Side-chain substitutions in a minibinder against 8-oxo-dGTP diphosphatase

The target was 8-oxo-dGTP diphosphatase from Vibrionaceae, with the sequence used being: MMSAPILVVAGVLTDGDKILITQRFDNEGGLWEFPGGKVEQGESEPGALVRELWEELGIKVKVGEYLTETLHHYPAKSILLKSYRCELVEGDIALHCHQAKAWITPSESDAYTFSDADKPLVELLKNK

The starting design, a minibinder of 85 residues, was: GLPPFSEDELEEIVRRALEEGAPEVPADAVPPDAPPYMPDQEVNGERVSVLIAPVLDEDGRPVLRVRVRRADGERVVIDVPLRRQ

A model of the two together, with the target as the first chain:
């Protein structure tokens, strides 16, 4: 019997034509991703995303449009990554859980190495 | 590090957060799709960031989960039970 996939949310925070991407620490592989995290038991998806961006970046966001989902398979588990557009409401970005951030246009994404699970979202954003 | 919050300080954090309009959650409902509320507070001269969200705890009971990030980055979690009267 296969385990249910782990539900993870990610936020596409925009500023004009730019989107925020963040880089994991080198001891975690140093890959770029959209900020977010696992939905905890008893949380809604928007609630988890607001919490994750508060925890990781120290900011208040409003969750908007659902963008896409990607089912990604790892040897021991699967994740279901659901992505939402977010708007900054308040605060200055602080990196509590990442080593770097960048504001990029989607076309600039080719300069960055993304986590495999995030690649479908990157492609979606490049084609809009 | 910072000393742990006293019981009175935790109660004050929760009280102020609830006064600022934390959402009501019916005791028998799945948590609503309501955005968390994020007041900033000051407790005994320490600025804290607070996040409040309605969630279900490990036993499936509805709670308001109050998360506090302290000035040194430490995080404290307080669950406030929701009960019918």
């Amino acid at each position: 019997m296969m385990s249910a996939p782990i539900l993870v949310v990610a936020g596409v925070l925009t500023d004009g034509d730019k989107i925020l991407i963040t880089q994991r620490f080198d001891n975690e592989g140093g890959l770029w991703e959209f900020p977010g995290g696992k939905v905890e038991q008893g949380e809604s998806e928007p609630g988890a995303l607001v919490r994750e961006l508060w925890e990781e970046l120290g900011i208040k966001v409003k969750v908007g449009e659902y963008l896409t989902e990607t089912l990604h398979h790892y040897p021991a588990k699967s994740i279901l990554l659901k992505s939402y557009r977010c708007e900054l409401v308040e605060g200055d970005i602080a990196l509590h859980c990442h080593q770097a951030k960048a504001w990029i246009t989607p076309s600039e994404s080719d300069a960055y190495t993304f986590s495999d699970a995030d690649k479908p979202l990157v492609e979606l954003l490049k084609n809009k | 590090g910072l000393p742990p919050f006293s019981e009175d300080e935790l109660e004050e954090i929760v009280r102020r957060a609830l006064e600022e309009g934390a959402p009501e959650v019916p005791a028998d409902a799945v948590p609503p799709d309501a955005p968390p509320y994020m007041p900033d507070q000051e407790v005994n001269g320490e600025r804290v960031s607070v996040l409040i969200a309605p969630v279900l705890d490990e036993d499936g009971r509805p709670v308001l989960r109050v998360r506090v990030r302290r000035a040194d980055g430490e995080r404290v979690v307080i669950d406030v039970p929701l009960r019918r009267q």

The site centred on a target helix bearing Gly47, Val50, Arg51, Trp54 and Glu55, flanked by an acidic loop from Glu40 to Ser44 and a strand bearing Lys60. The binder faced it with a beta sheet and a proline-rich loop. All structures and outcomes here reflect a computational prediction of the interface, and none was measured at the bench. Each mutant was made from, and compared with, the best design so far, called the baseline.

The first mutant had lysine in place of Arg67 and leucine in place of Val68, both on the binder's third strand. Arg67 had formed salt bridges with target Glu40 and Glu55 while lying against Trp54 and the like-charged Arg51; Val68 had only grazed Trp54. The pair ranked worse, and no reliable binding pose emerged. Lysine may have been unable to span both carboxylates as a broad guanidinium group can, although this mutant did not separate the substitutions.

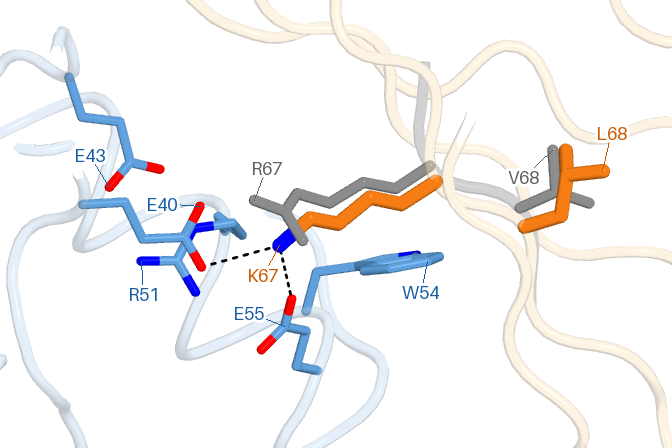
Lysine in place of Arg67 and leucine in place of Val68 are shown near target Glu40, Trp54 and Glu55, with old side chains gray, new ones orange and target residues blue. Each close-up shows one of several predicted models, with close polar atoms joined by dashes; the text follows the consensus of the predictions, so the two can differ.

Next came phenylalanine in place of Met38, a first-strand residue that rested on target Val50, Trp54 and Lys60. The substitution was predicted to be neutral and was not kept. The ring reached the same residues, suggesting that this patch accepted different hydrophobic shapes, although binder Val55 and Leu56 lost their packing against the target loop.

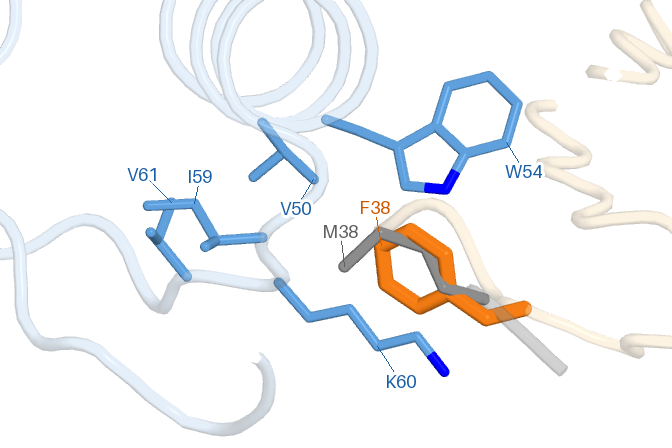
Phenylalanine in place of Met38 is shown with target Val50, Trp54 and Lys60.

On the binder's second strand, proline was tried in place of Val55, which touched target Glu43. This mutant underperformed in silico and could not be placed on the target with confidence. Proline lacks an amide hydrogen and restricts the backbone, so it may have distorted the strand.

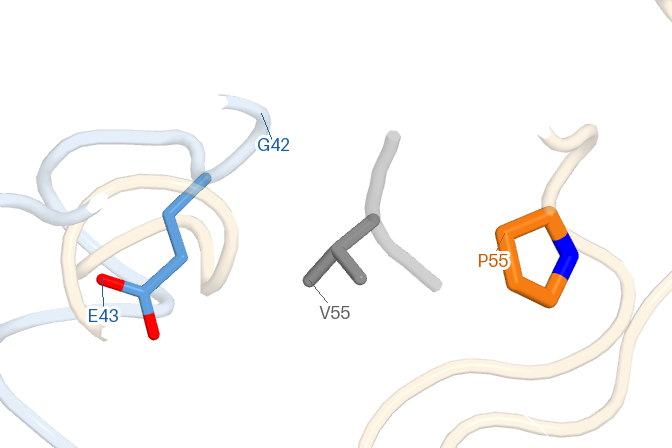
Proline in place of Val55 is overlaid on the earlier pose, beside target Gly42 and Glu43.

Tyrosine in place of Val55 altered the same contact with target Glu43. It ranked worse, leaving the pose uncertain. Since tyrosine generally suits strands, the likelier difficulty here was fitting a large ring where a compact side chain had been.

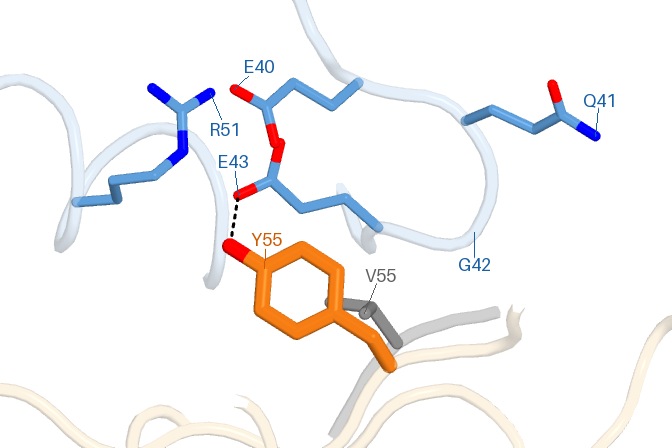
Tyrosine in place of Val55 appears with target Glu40 through Glu43 and Arg51.

Another mutant combined leucine in place of Asp57 with phenylalanine in place of Arg69. Asp57, on the second strand, had brushed target Gln41, while Arg69, on the third, had lain against target Trp54 and hydrogen-bonded to its backbone. The combination was predicted to be deleterious and gave no dependable complex. Phenylalanine's side chain cannot donate that hydrogen bond, but either substitution could have been responsible.

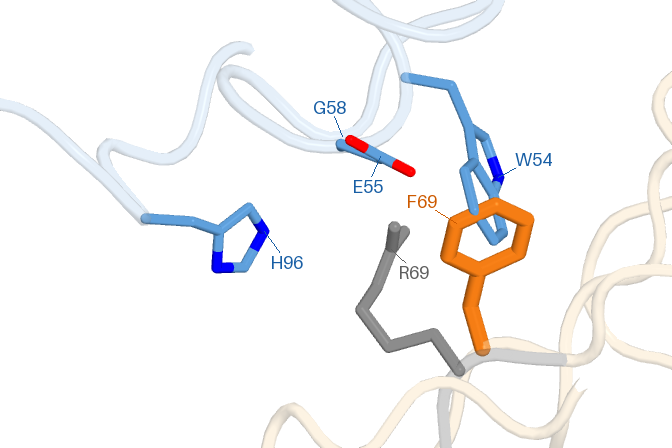
Phenylalanine in place of Arg69 is overlaid on the earlier pose, near target Trp54, Glu55 and His96.

Isoleucine was then put in place of Met38, the binder residue covering target Val50, Trp54 and Lys60. The mutant ranked better and became the baseline. Ile38 retained Trp54 and Lys60 but no longer reached Val50, so added contact did not explain the gain. Its beta-branched side chain may have steadied the strand more than methionine or phenylalanine did.

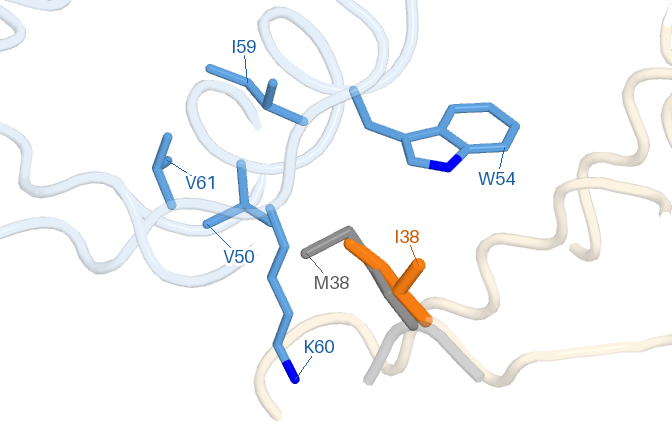
Isoleucine in place of Met38 is shown with target Val50, Trp54 and Lys60.

Methionine in place of Arg67 put an uncharged chain where arginine had paired with target Glu40 and Glu55 and leaned on Arg51 and Trp54. It underperformed the new baseline in silico, with no trustworthy pose. A long, flexible side chain apparently could not stand in for those salt bridges.

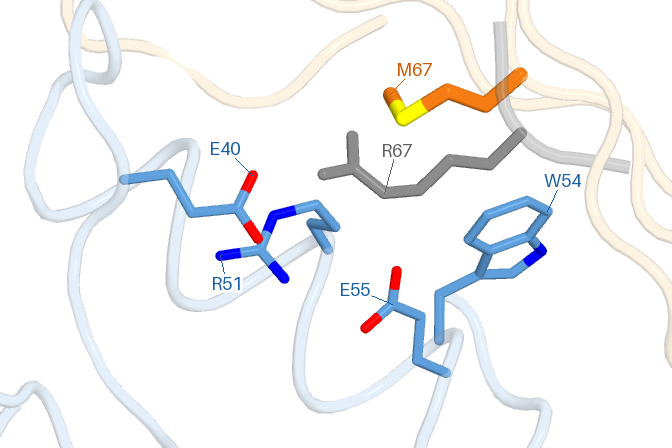
Methionine in place of Arg67 appears among target Glu40, Arg51, Trp54 and Glu55.

The following mutant had phenylalanine in place of Leu51, which sat on the binder's second strand against target Arg51 and Trp54. It ranked far worse, and its position on the target was unresolved. The rigid ring was probably too bulky for the space between sheet and helix.

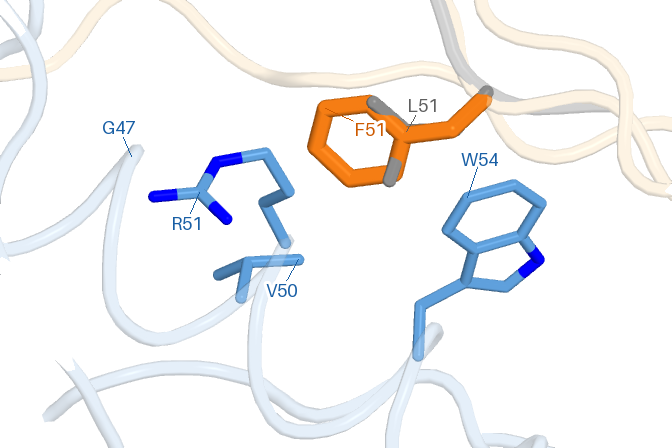
Phenylalanine in place of binder Leu51 is shown with target Val50, Arg51 and Trp54.

Lysine in place of Arg67 was now tested alone, keeping a positive charge at the position that bridged target Glu40 and Glu55. It was predicted to be strongly deleterious, and no convincing pose was found. Together with the methionine result, this suggested that the site needed arginine's flat guanidinium group, with its several hydrogen-bond donors, and that charge alone was insufficient.

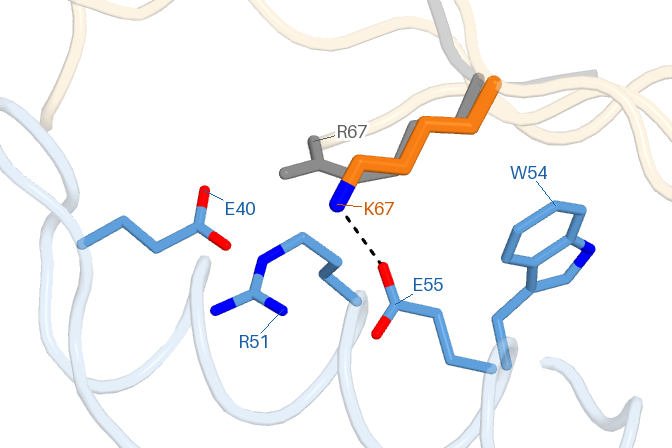
Lysine in place of Arg67 appears among target Glu40, Arg51, Trp54 and Glu55.

Methionine in place of Pro35, in the binder's loop, came together with tyrosine in place of Ala53, on its second strand. Neither old residue had touched the target consistently. The mutant outperformed the baseline in silico, and both substitutions were carried forward. Met35 lay on target Pro46 and Gly47, while Tyr53 hydrogen-bonded to target Glu40 and nestled against it, Glu43 and Arg51. The backbone of binder Ala34 also gained a hydrogen bond to target Ser44, though Arg67 stopped packing against target Arg51, and Arg69 against Trp54. Covering unused surface probably helped, but neither substitution could be credited alone.

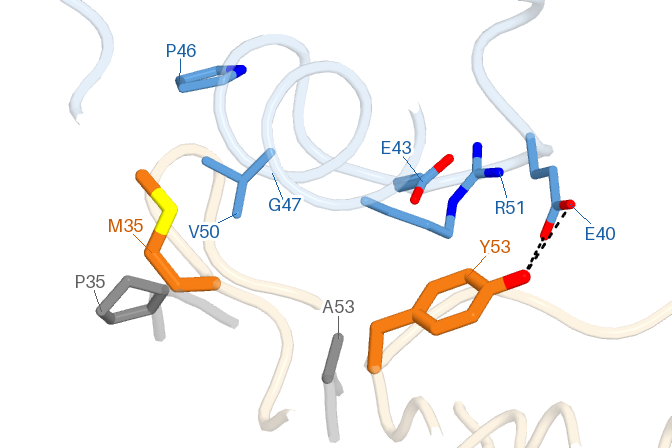
Tyrosine in place of Ala53 and methionine in place of Pro35 are shown with target Glu40, Glu43, Pro46, Gly47 and Arg51.

In the same binder loop, alanine was put in place of Asp33, which made only glancing contact with target Ser44. The result ranked far worse. Ala33 grazed Ser44 in the same way, but the hydrogen bond from binder Ala34 disappeared. Aspartate may have helped shape the loop; its direct contact did not account for so large an effect.

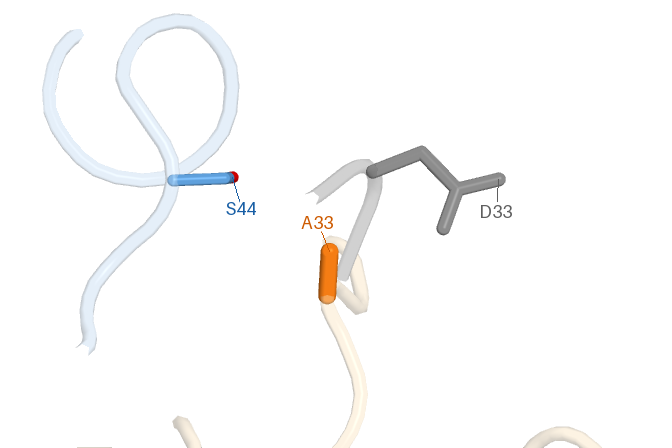
Alanine in place of Asp33 is shown beside target Ser44.

The next mutant paired tyrosine in place of Val55 with asparagine in place of Arg67. In this baseline, Val55 touched target Glu43, and Arg67 formed a salt bridge with target Glu40 close to Arg51. The pair underperformed badly in silico and yielded no reliable pose. Asparagine is short and uncharged, and the tyrosine had already ranked worse alone, so both plausibly contributed.

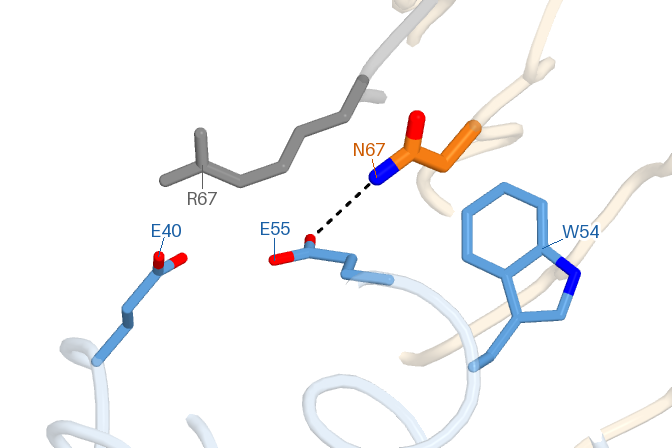
Asparagine in place of Arg67 appears with target Glu40, Trp54 and Glu55.

Asparagine in place of Tyr53 changed the binder residue that hydrogen-bonded to target Glu40 and lay against Glu43 and Arg51. The mutant ranked about level with the baseline, which kept its tyrosine. Asn53 hydrogen-bonded to Glu43 instead, while binder Arg67 and Arg69 regained their packing on target Arg51 and Trp54, respectively. These contacts may have offset the missing ring.

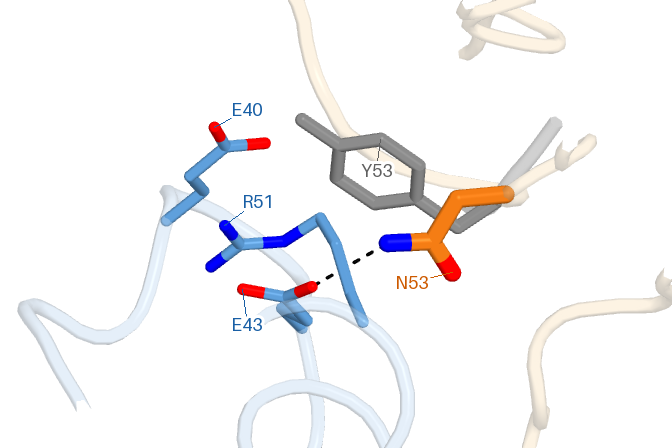
Asparagine in place of Tyr53 is shown with target Glu40, Glu43 and Arg51.

Asparagine was also tried in place of Leu56, a second-strand residue that rested on target Gln41 and Gly42 and shared a backbone-to-backbone hydrogen bond with Gln41. This was predicted to be deleterious. Asn56 preserved all those contacts, and binder Arg75 gained a hydrogen bond to the backbone of target Glu55, so the contacts left the result unexplained. One possibility was the cost of stripping water from a polar amide.

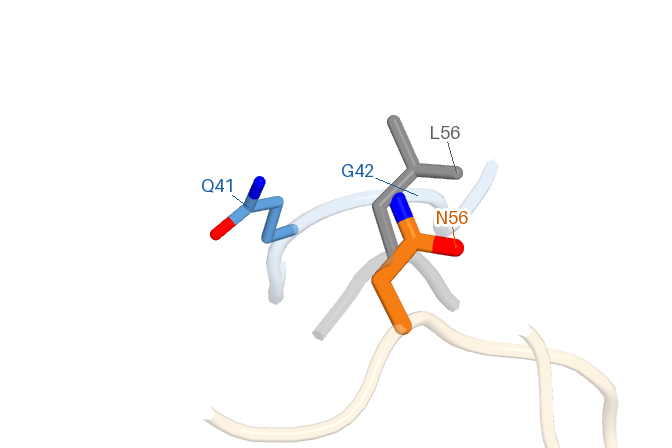
Asparagine in place of Leu56 appears beside target Gln41 and Gly42.

Tryptophan in place of Ile38 was combined with arginine in place of Val55. The isoleucine had touched target Trp54 and Lys60, and the valine target Glu43. This mutant ranked far worse, with no well-defined placement on the target. Larger side chains may have crowded either end of the interface, though their separate effects were unknown.

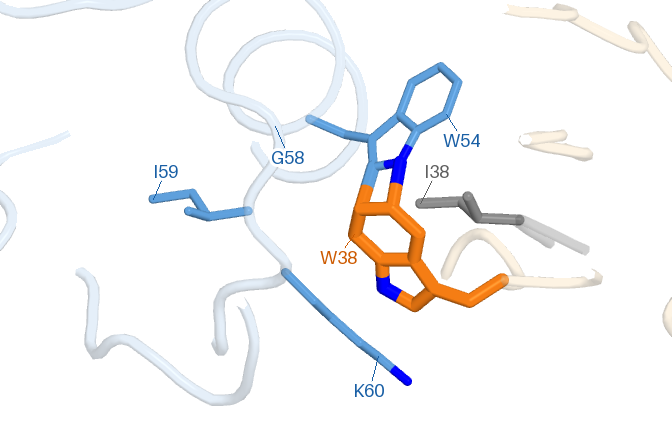
Tryptophan in place of Ile38 is shown with target Trp54, Gly58, Ile59 and Lys60.

Tryptophan in place of Met35 enlarged the binder loop residue lying over target Pro46 and Gly47. It underperformed in silico. Trp35 merely skimmed Gly47, and binder Ala34 lost its hydrogen bond to target Ser44. Flexible methionine probably followed the surface at the start of the helix better than a rigid indole could.

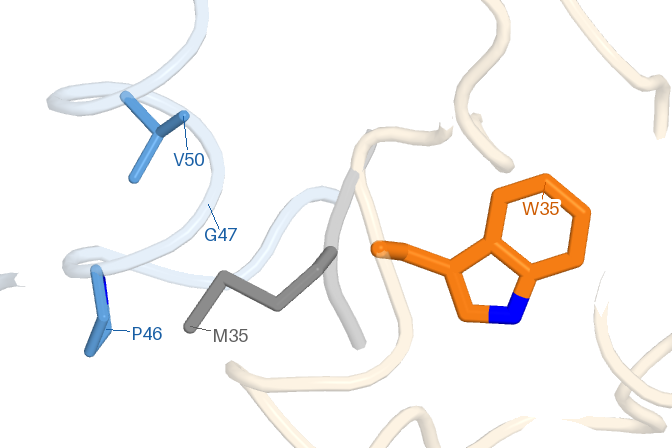
Tryptophan in place of Met35 appears with target Pro46, Gly47 and Val50.

Methionine was then put in place of Pro39, a first-strand binder residue with no persistent target contact. The mutant ranked far better and became the baseline. Met39 made no steady contact either, but binder Arg67 again packed against target Arg51, Arg69 against target Trp54, and Arg75 hydrogen-bonded to the backbone of target Glu55. The effect was presumably indirect: removing proline may have made the strand more regular and seated the sheet better.

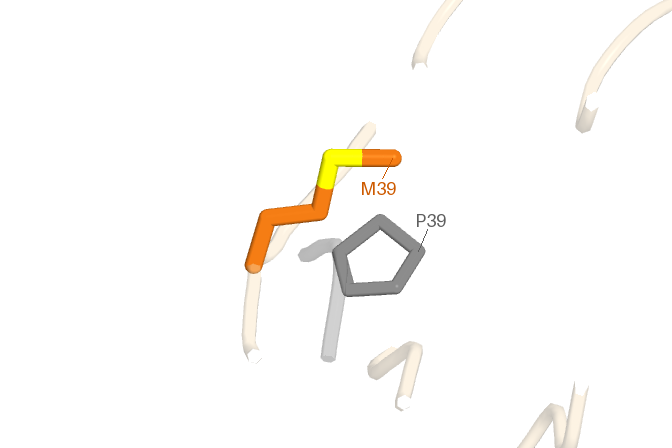
Methionine in place of Pro39 is shown with no target residue near enough to draw.

On the second strand, tryptophan in place of Ser49 accompanied tyrosine in place of Leu51. The serine had scarcely met target Trp54, whereas the leucine had pressed against target Arg51 and Trp54. Together they were predicted to be strongly deleterious. Trp49 remained marginal, while Tyr51 kept leucine's partners and added target Glu55. Binder Val30, Ala34 and Pro36 gained contacts too, but Arg67 lost its packing against target Arg51, Trp54 and Glu55. Extra bulk may have displaced that arginine, consistent with the earlier result for phenylalanine in place of Leu51, although neither substitution was isolated.

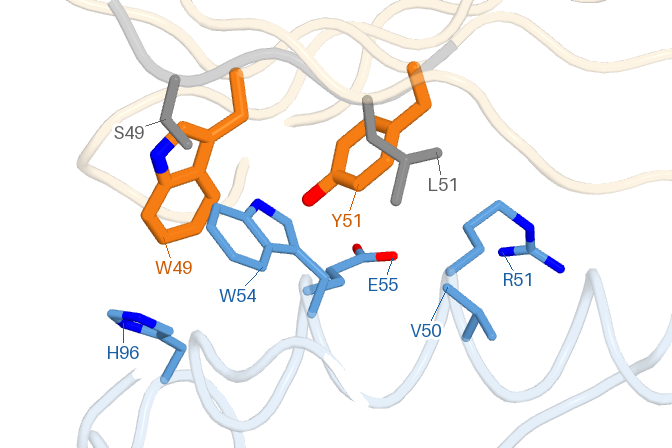
Tyrosine in place of Leu51 and tryptophan in place of Ser49 appear with target Arg51, Trp54 and Glu55.

Histidine was put in place of Arg65, a third-strand residue salt-bridged to target Glu40. The mutant underperformed in silico by a wide margin. His65 made only a hydrogen bond to Glu40. Binder Ser49 and Arg69 gained contacts, while Arg67 lost its packing on target Arg51 and Arg75 on target His96. A shorter, mostly neutral side chain was probably a poorer partner for the acidic loop.

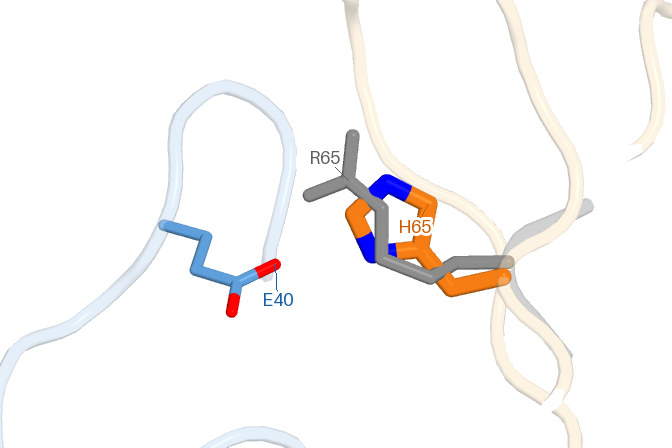
Histidine in place of Arg65 is shown beside target Glu40.

The best design overall ranked far better than the start. It carried methionine in place of Pro35, isoleucine in place of Met38, methionine in place of Pro39 and tyrosine in place of Ala53.

Its sequence was: GLPPFSEDELEEIVRRALEEGAPEVPADAVPPDAMPYIMDQEVNGERVSVLIYPVLDEDGRPVLRVRVRRADGERVVIDVPLRRQ

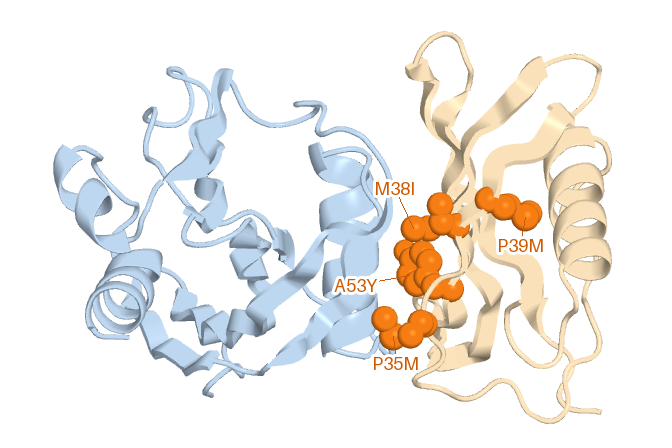
The whole final complex is shown with the target pale blue, the binder pale orange and the side chains that differ from the start as orange spheres.

Against this target, the predictions favored a binder that met the acidic residues with arginine: Arg65 for target Glu40, and Arg67 for both Glu40 and Glu55. Around target Trp54 they favored moderately sized aliphatic side chains, Ile38 and Leu51, with binder Arg69 alongside and Arg75 reaching target Glu55 and His96. Along the target loop they preferred binder Val55 and Leu56, and accepted either tyrosine or asparagine as a hydrogen-bonding partner at binder position 53. Flexible Met35 suited the start of the target helix, next to binder Pro36.

The predictions also favored Asp33 and Met39 in the binder, which had little or no target contact and may have acted through backbone shape. They disfavored replacing Arg65 or Arg67, even with lysine in the latter case, as well as proline at binder positions 39 and 55, asparagine at 56, and large aromatic rings at 35, 51 and 55.